Interviewer: The target is tRNA-specific adenosine deaminase from Pseudomonadota, with this sequence: MARRMTVADDDLLLLRETIRIASEAREAGNHPFGALLASADGSVLLTSGNTYLEDRGTGHAELNVARAAARAYEPEFLATCTLYTSVEPCSMCAGSVYWAGIGRLVYGMPEARLGELTGSNPENLTMSLPCRQVLAAGQRQVKVEGPFPELEDEIAEAHKGFW

The starting nanobody, numbered sequentially like the target, is: AVQLQASGGGFVQPGGSLRLSCAASGFTSVIYAMGWFRQAPGKEREFVSAITTILGLTYYADSVKGRFTISRDNSKNTVYLQMNSLRAEDTATYYCAASRGGDIHAQSTLYWGQGTQVTVSS

Co-folded model of the target and the binder:
Amino acid sequence: MARRMTVADDDLLLLRETIRIASEAREAGNHPFGALLASADGSVLLTSGNTYLEDRGTGHAELNVARAAARAYEPEFLATCTLYTSVEPCSMCAGSVYWAGIGRLVYGMPEARLGELTGSNPENLTMSLPCRQVLAAGQRQVKVEGPFPELEDEIAEAHKGFW
Amino acid sequence: AVQLQASGGGFVQPGGSLRLSCAASGFTSVIYAMGWFRQAPGKEREFVSAITTILGLTYYADSVKGRFTISRDNSKNTVYLQMNSLRAEDTATYYCAASRGGDIHAQSTLYWGQGTQVTVSS
């Protein structure tokens, strides 16, 4: 089979899958967020959407994936993996990526745009602390890619009428 | 209930071809990889081939590389195994498998279909 064109093309395909996961979470009554963990070659290892109904405020998609990843895999392996998430992770989730040992973080829509969609909804009062700032404070490097402007409208669609 | 329906097995002479198919149904979430394993009498089940859903990555056991081709129909949750240049040692029951995440080679985490028999004989 022919090889993929670029790493950036792979990132877009995997980010679009997090959008589908976000929609599934919304259909179940949870907040419309999705995340997945992929190996270095791009195989999907773990997925989760938001789990607010069960876990409340800490039931973030990224945290769910990072926690499961830390249980399932050694840090040396996770250093070669990428966590994909539909929306820029908050400081809690950025910390979970760091402590799990995950080497690369890719997000689609910036948190600032999420804040415009959610407003003052009490279920999602955002913190305004960029994930790059959180991760830059650590002794271990985490590569961060995002935002992807070409996906922002697709991501925002899952939030229409929710908040 | 998750179901994996495999078909396309049969009898073929050495050098011949067969095409297996496996259709998945009853999944409430995405299947992230599908593939094939085989088991000859008295032997352990062994990996044959797999394809991933999002990126379309393909994997093959060394014994089948260049002879077998895995593909999928994205719209139907269906995978195909085109088996060319078949040999007597390819005789086995072929099992379709699906993964909702994790390593396709880790057999204990897979969903399994019922097997289809492939017999390569003169």

Designer: All structures and binding effects here are computed predictions, not measurements.

Interviewer: What does V30->R do in the binder's CDR1?

Designer: V30 only grazes target E17. With arginine there, predicted affinity is lower, so the starting design remains the baseline. The mutant has no reliable pose, which leaves the cause open.

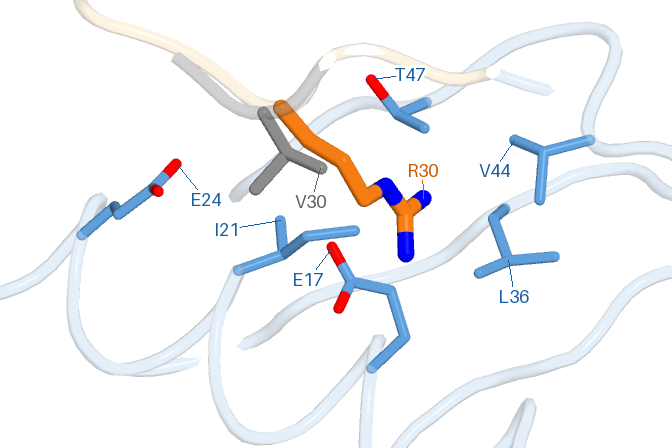
V30->R overlaid on the baseline pose near target E17, I21 and E24, with the old side chain gray, the new one orange and target residues blue. The close-ups each come from a single predicted structure, whose polar contacts are dashed; the text follows the consensus of the predictions, so the two can differ.

Interviewer: And V30->K?

Designer: Replacing the same marginal contact with lysine makes a much poorer predicted binder, and valine stays. No trustworthy arrangement emerges, so I can only infer that a long, positive side chain here does not suit the starting design.

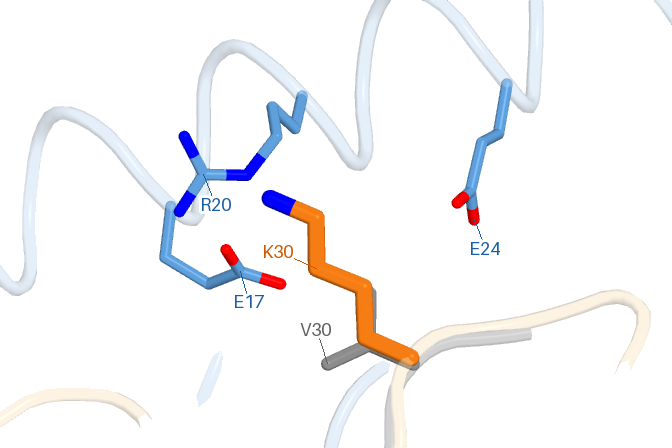
V30->K overlaid on the baseline pose beside target E17, R20 and E24.

Interviewer: What about Y32->W, in the same loop?

Designer: Y32 hydrogen-bonds to E17 on a target helix and rests against target E17, V44 and T47. Predicted affinity is far lower with tryptophan, so the change is dropped. The mutant cannot be placed with confidence, but the larger ring may not fit between helix and strand, and it lacks tyrosine's hydroxyl.

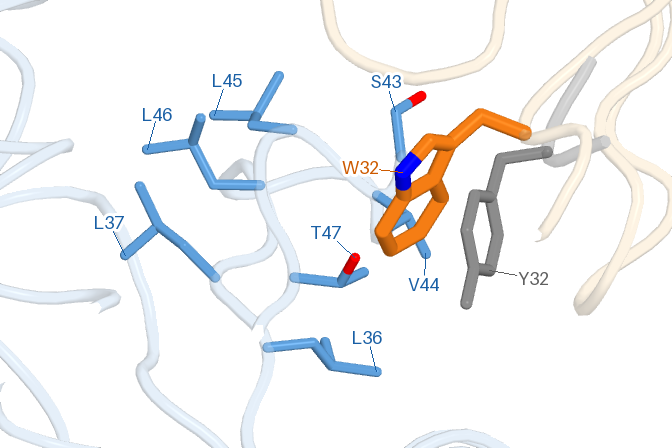
Y32->W superimposed on the baseline pose, with target V44, L45 and T47.

Interviewer: How does T52->N fare in CDR2?

Designer: T52 has only a faint contact with S43 in a target loop. This mutant is a better predicted binder and becomes the baseline. N52 hydrogen-bonds to the backbone of target G42, suggesting that its amide reaches a partner the shorter threonine misses.

Its neighbors adjust too. Binder Y59 trades its hydrogen bonds to target D41 and S43 for one to the D41 backbone, and binder L57 stops packing against D41.

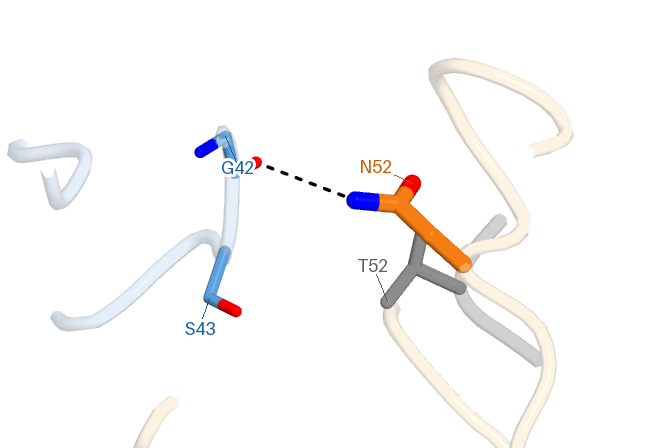
T52->N with target G42 and S43.

Interviewer: With N52 in place, what does V30->R do?

Designer: In this baseline, V30 lies against target R20. Predicted affinity is now higher with arginine, and R30 is carried forward. It keeps the R20 contact and forms a salt bridge with target E17, which seems to outweigh having two positive charges close together.

The same change is unfavorable alongside T52, so its effect depends on the background. Perhaps N52 settles the binder where the salt bridge can form.

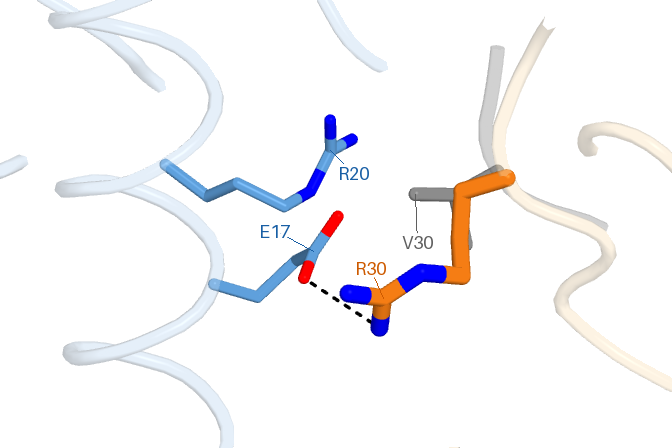
V30->R with target E17 and R20.

Interviewer: What happens with G102->L in CDR3?

Designer: The backbone of G102 hydrogen-bonds to the backbones of target V44 and L45, where a loop runs into a strand. Leucine gives a far poorer predicted binder, so glycine stays. There is no dependable pose to inspect, but such close backbone pairing probably leaves little room for a side chain.

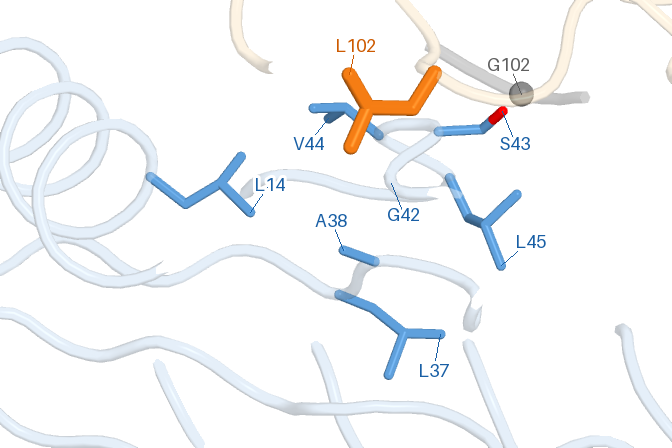
G102->L overlaid on the baseline pose among target L37, S43, V44 and L45.

Interviewer: Back in CDR2, what about N52->L?

Designer: N52 supplies the hydrogen bond to the target's G42 backbone. Predicted affinity is much lower with leucine, and the baseline keeps N52. The mutant's placement is uncertain. Leucine is similar in size but its side chain cannot hydrogen-bond, which suggests that the polar amide is what matters.

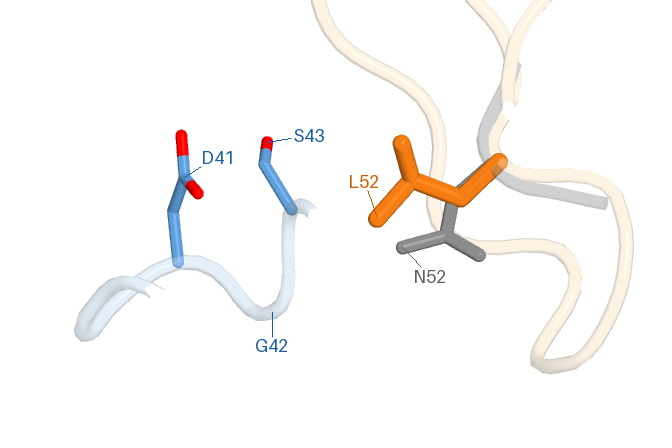
N52->L superimposed on the baseline pose beside target D41, G42 and S43.

Interviewer: How about G101->W in CDR3?

Designer: G101 just brushes target V44 and L45. The mutant is a much poorer predicted binder and is set aside. No convincing pose explains why, though a bulky ring could disturb the backbone pairing of binder G102 next door. Sparse contact need not mean spare room.

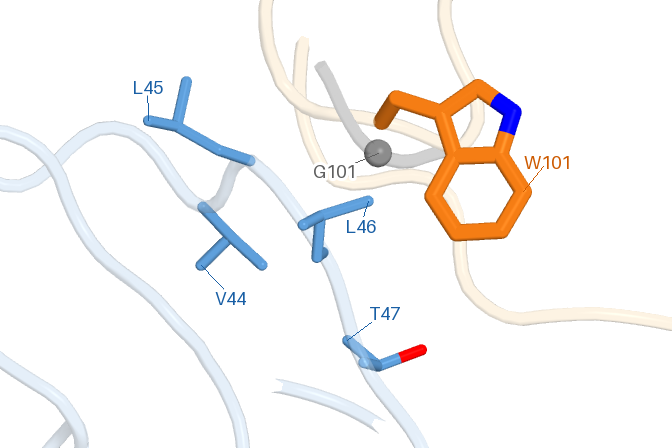
G101->W with target V44, L45, L46 and T47.

Interviewer: What does L55->Y do?

Designer: L55, in CDR2, nestles against D10, L13 and L14 on the target helix and G42 in the target loop. With tyrosine, predicted affinity is far lower, so leucine remains. The complex is too uncertain to read, but a larger, flat ring with a polar tip may fit this partly hydrophobic spot badly.

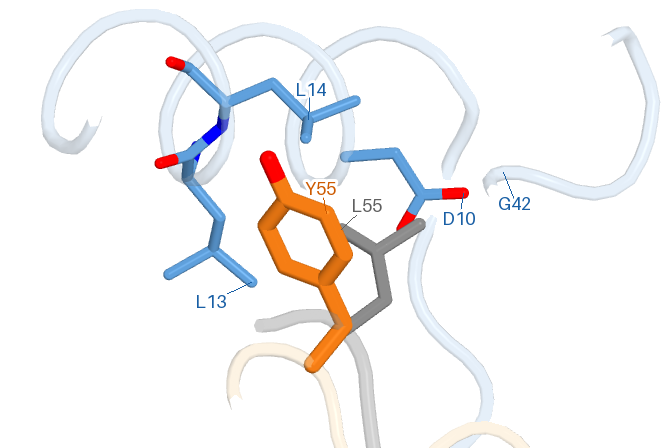
L55->Y overlaid on the baseline pose, with target D10, L13, L14 and G42.

Interviewer: And G101->P?

Designer: This again replaces the glycine that skims target V44 and L45. The result is a poorer predicted binder, leaving the baseline as it is. Proline does pack against both residues, but the pose shifts. Binder G102 loses its backbone hydrogen bond with target V44 and gains one with T47, while binder I104 meets target N64.

I infer that the new contacts do not repay the disturbance. Both changes at position 101 fit a need for glycine's small size or flexibility.

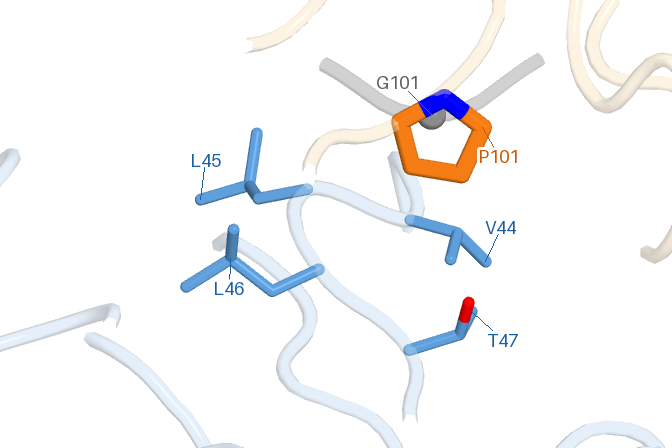
G101->P with target V44, L45, L46 and T47.

Interviewer: What is the effect of L55->K?

Designer: The leucine sits against target D10, L13, L14 and G42. Predicted affinity is much lower with lysine, which is not kept. K55 still touches D10 and G42, adding a salt bridge to D10 and a hydrogen bond to the target's D41 backbone, but it loses L13 and L14.

Binder N52 and Y59 also switch hydrogen bonds, binder L57 regains packing against target D41, and binder G102 loses its bond to target V44. The salt bridge apparently cannot make up for the lost hydrophobic packing and these rearrangements.

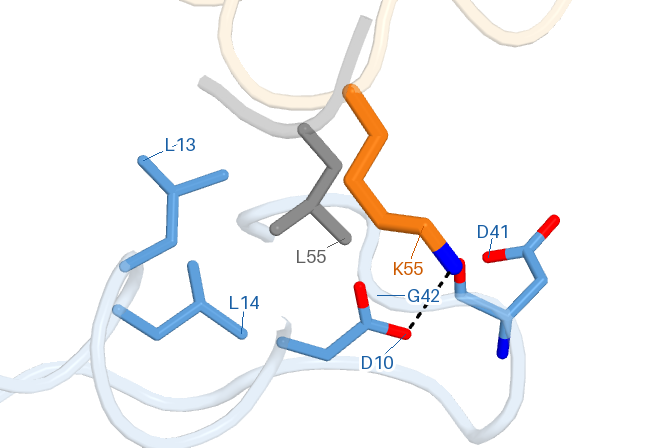
L55->K with target D10, L13, L14, D41 and G42.

Interviewer: How does G102->N compare with the baseline?

Designer: G102 pairs with the main chain of target V44 and L45. Asparagine makes a poorer predicted binder, so glycine is retained. N102 only grazes those residues and the backbone hydrogen bonds are gone, although binder L57 picks up contact with target R4. The added side chain likely prevents the two backbones from lining up.

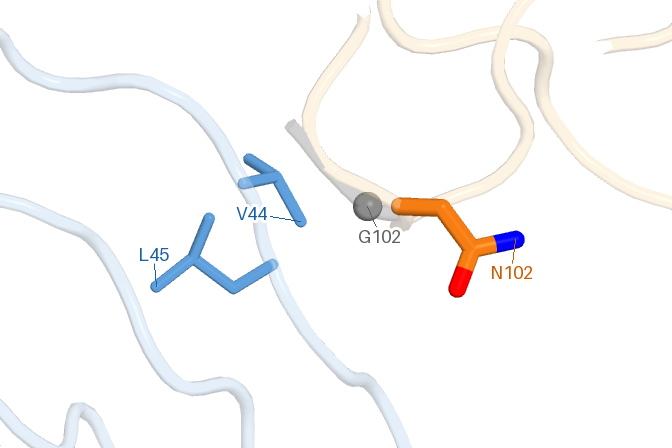
G102->N with target V44 and L45.

Interviewer: And G102->H?

Designer: The same pairing with target V44 and L45 is involved. Predicted affinity is far lower, and the baseline stands. Histidine yields no reliable pose, but together with leucine and asparagine it suggests that this site resists side chains whether polar or nonpolar.

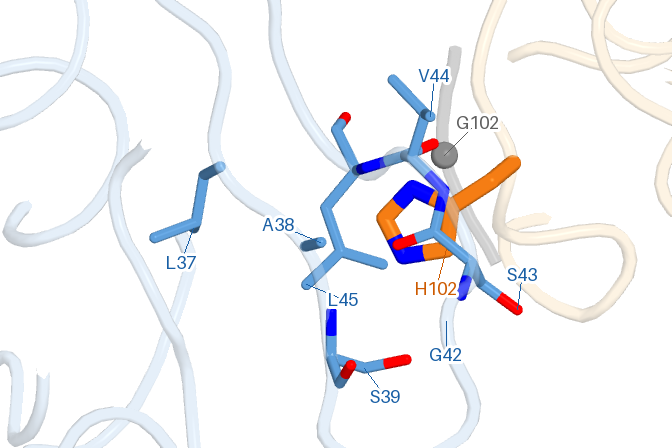
G102->H superimposed on the baseline pose near target L37, S43, V44 and L45.

Interviewer: What about L55->R?

Designer: This swaps out the leucine lying on target D10, L13, L14 and G42. The mutant is a far poorer predicted binder, so L55 stays. Its contacts cannot be assigned confidently. Like tyrosine and lysine, arginine is longer and more polar than leucine, and probably cannot reproduce its fit against the target's leucines.

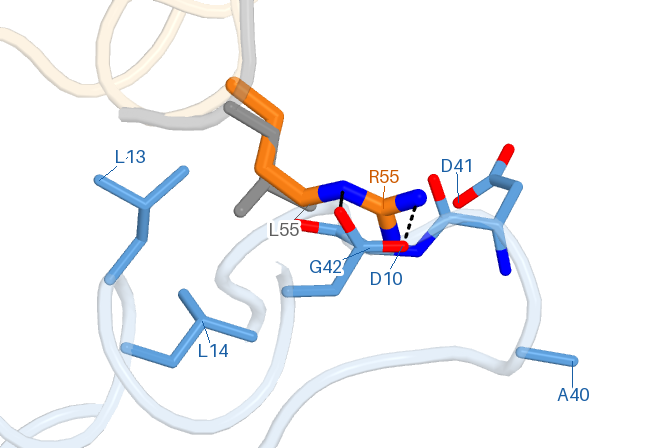
L55->R overlaid on the baseline pose, with target D10, L13, L14 and G42.

Interviewer: What does L57->R do, in the same loop?

Designer: In the baseline, L57 makes only slight contact with target D41. Predicted affinity is higher with arginine, and this mutant becomes the baseline. R57 forms a salt bridge with target D10 and a hydrogen bond to the D41 backbone.

Those are the partners that lysine reaches from position 55. The likely difference is that position 57 gains them with little packing to give up, while L55 stays in place.

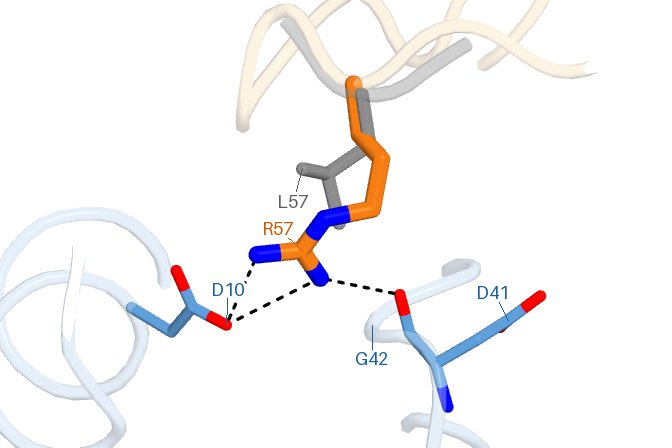
L57->R with target D10, D41 and G42.

Interviewer: How does H105->R fare in CDR3?

Designer: H105 has no consistent contact with the target. Arginine makes a better predicted binder and is kept. R105 forms a salt bridge with target D41, plausibly because it is longer than histidine and more dependably charged. Binder D103 now lies near D41 as well, a possible repulsion that the new attraction appears to outweigh.

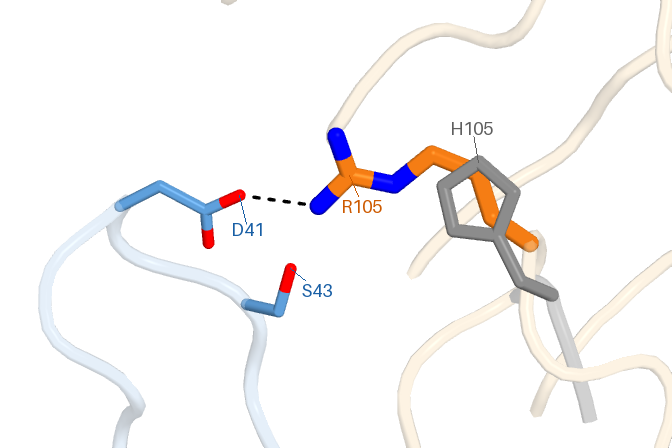
H105->R with target D41 and S43.

Interviewer: Which design ranks highest overall?

Designer: The one combining V30->R, T52->N, L57->R and H105->R. Its predicted affinity is far higher than the starting design's, and its interface is modelled with confidence. Its sequence is: AVQLQASGGGFVQPGGSLRLSCAASGFTSRIYAMGWFRQAPGKEREFVSAINTILGRTYYADSVKGRFTISRDNSKNTVYLQMNSLRAEDTATYYCAASRGGDIRAQSTLYWGQGTQVTVSS

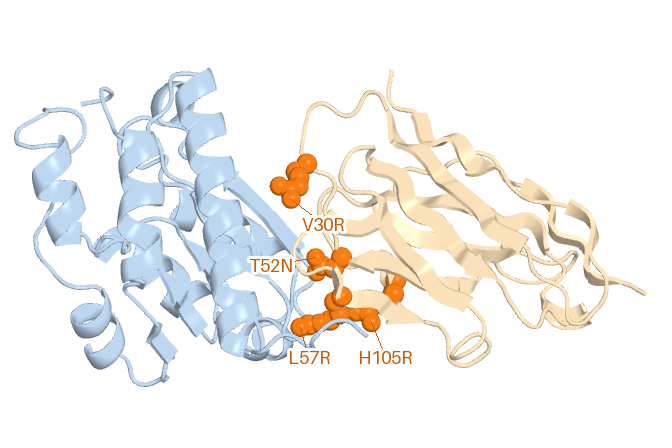
The whole final complex, with the target pale blue, the binder pale orange and side chains that differ from the start as orange spheres.

Interviewer: What does this target want from a binder?

Designer: The predictions favor a closely fitted core. Binder L55 and I54 cover target L13 and L14, though no mutant tests I54. Tyrosine at 32 spans target E17, V44 and T47, asparagine at 52 bonds to the target's G42 backbone, and glycine at 102 pairs with the backbone of target V44 and L45.

Around that core, they favor arginine where a lightly engaged position can reach an acidic target residue: 57 to D10, 105 to D41 and, with N52 present, 30 to E17. They disfavor replacing the binder's glycines at 101 and 102, tryptophan at 32, leucine at 52, and longer, more polar side chains at 55, even when a salt bridge comes in exchange.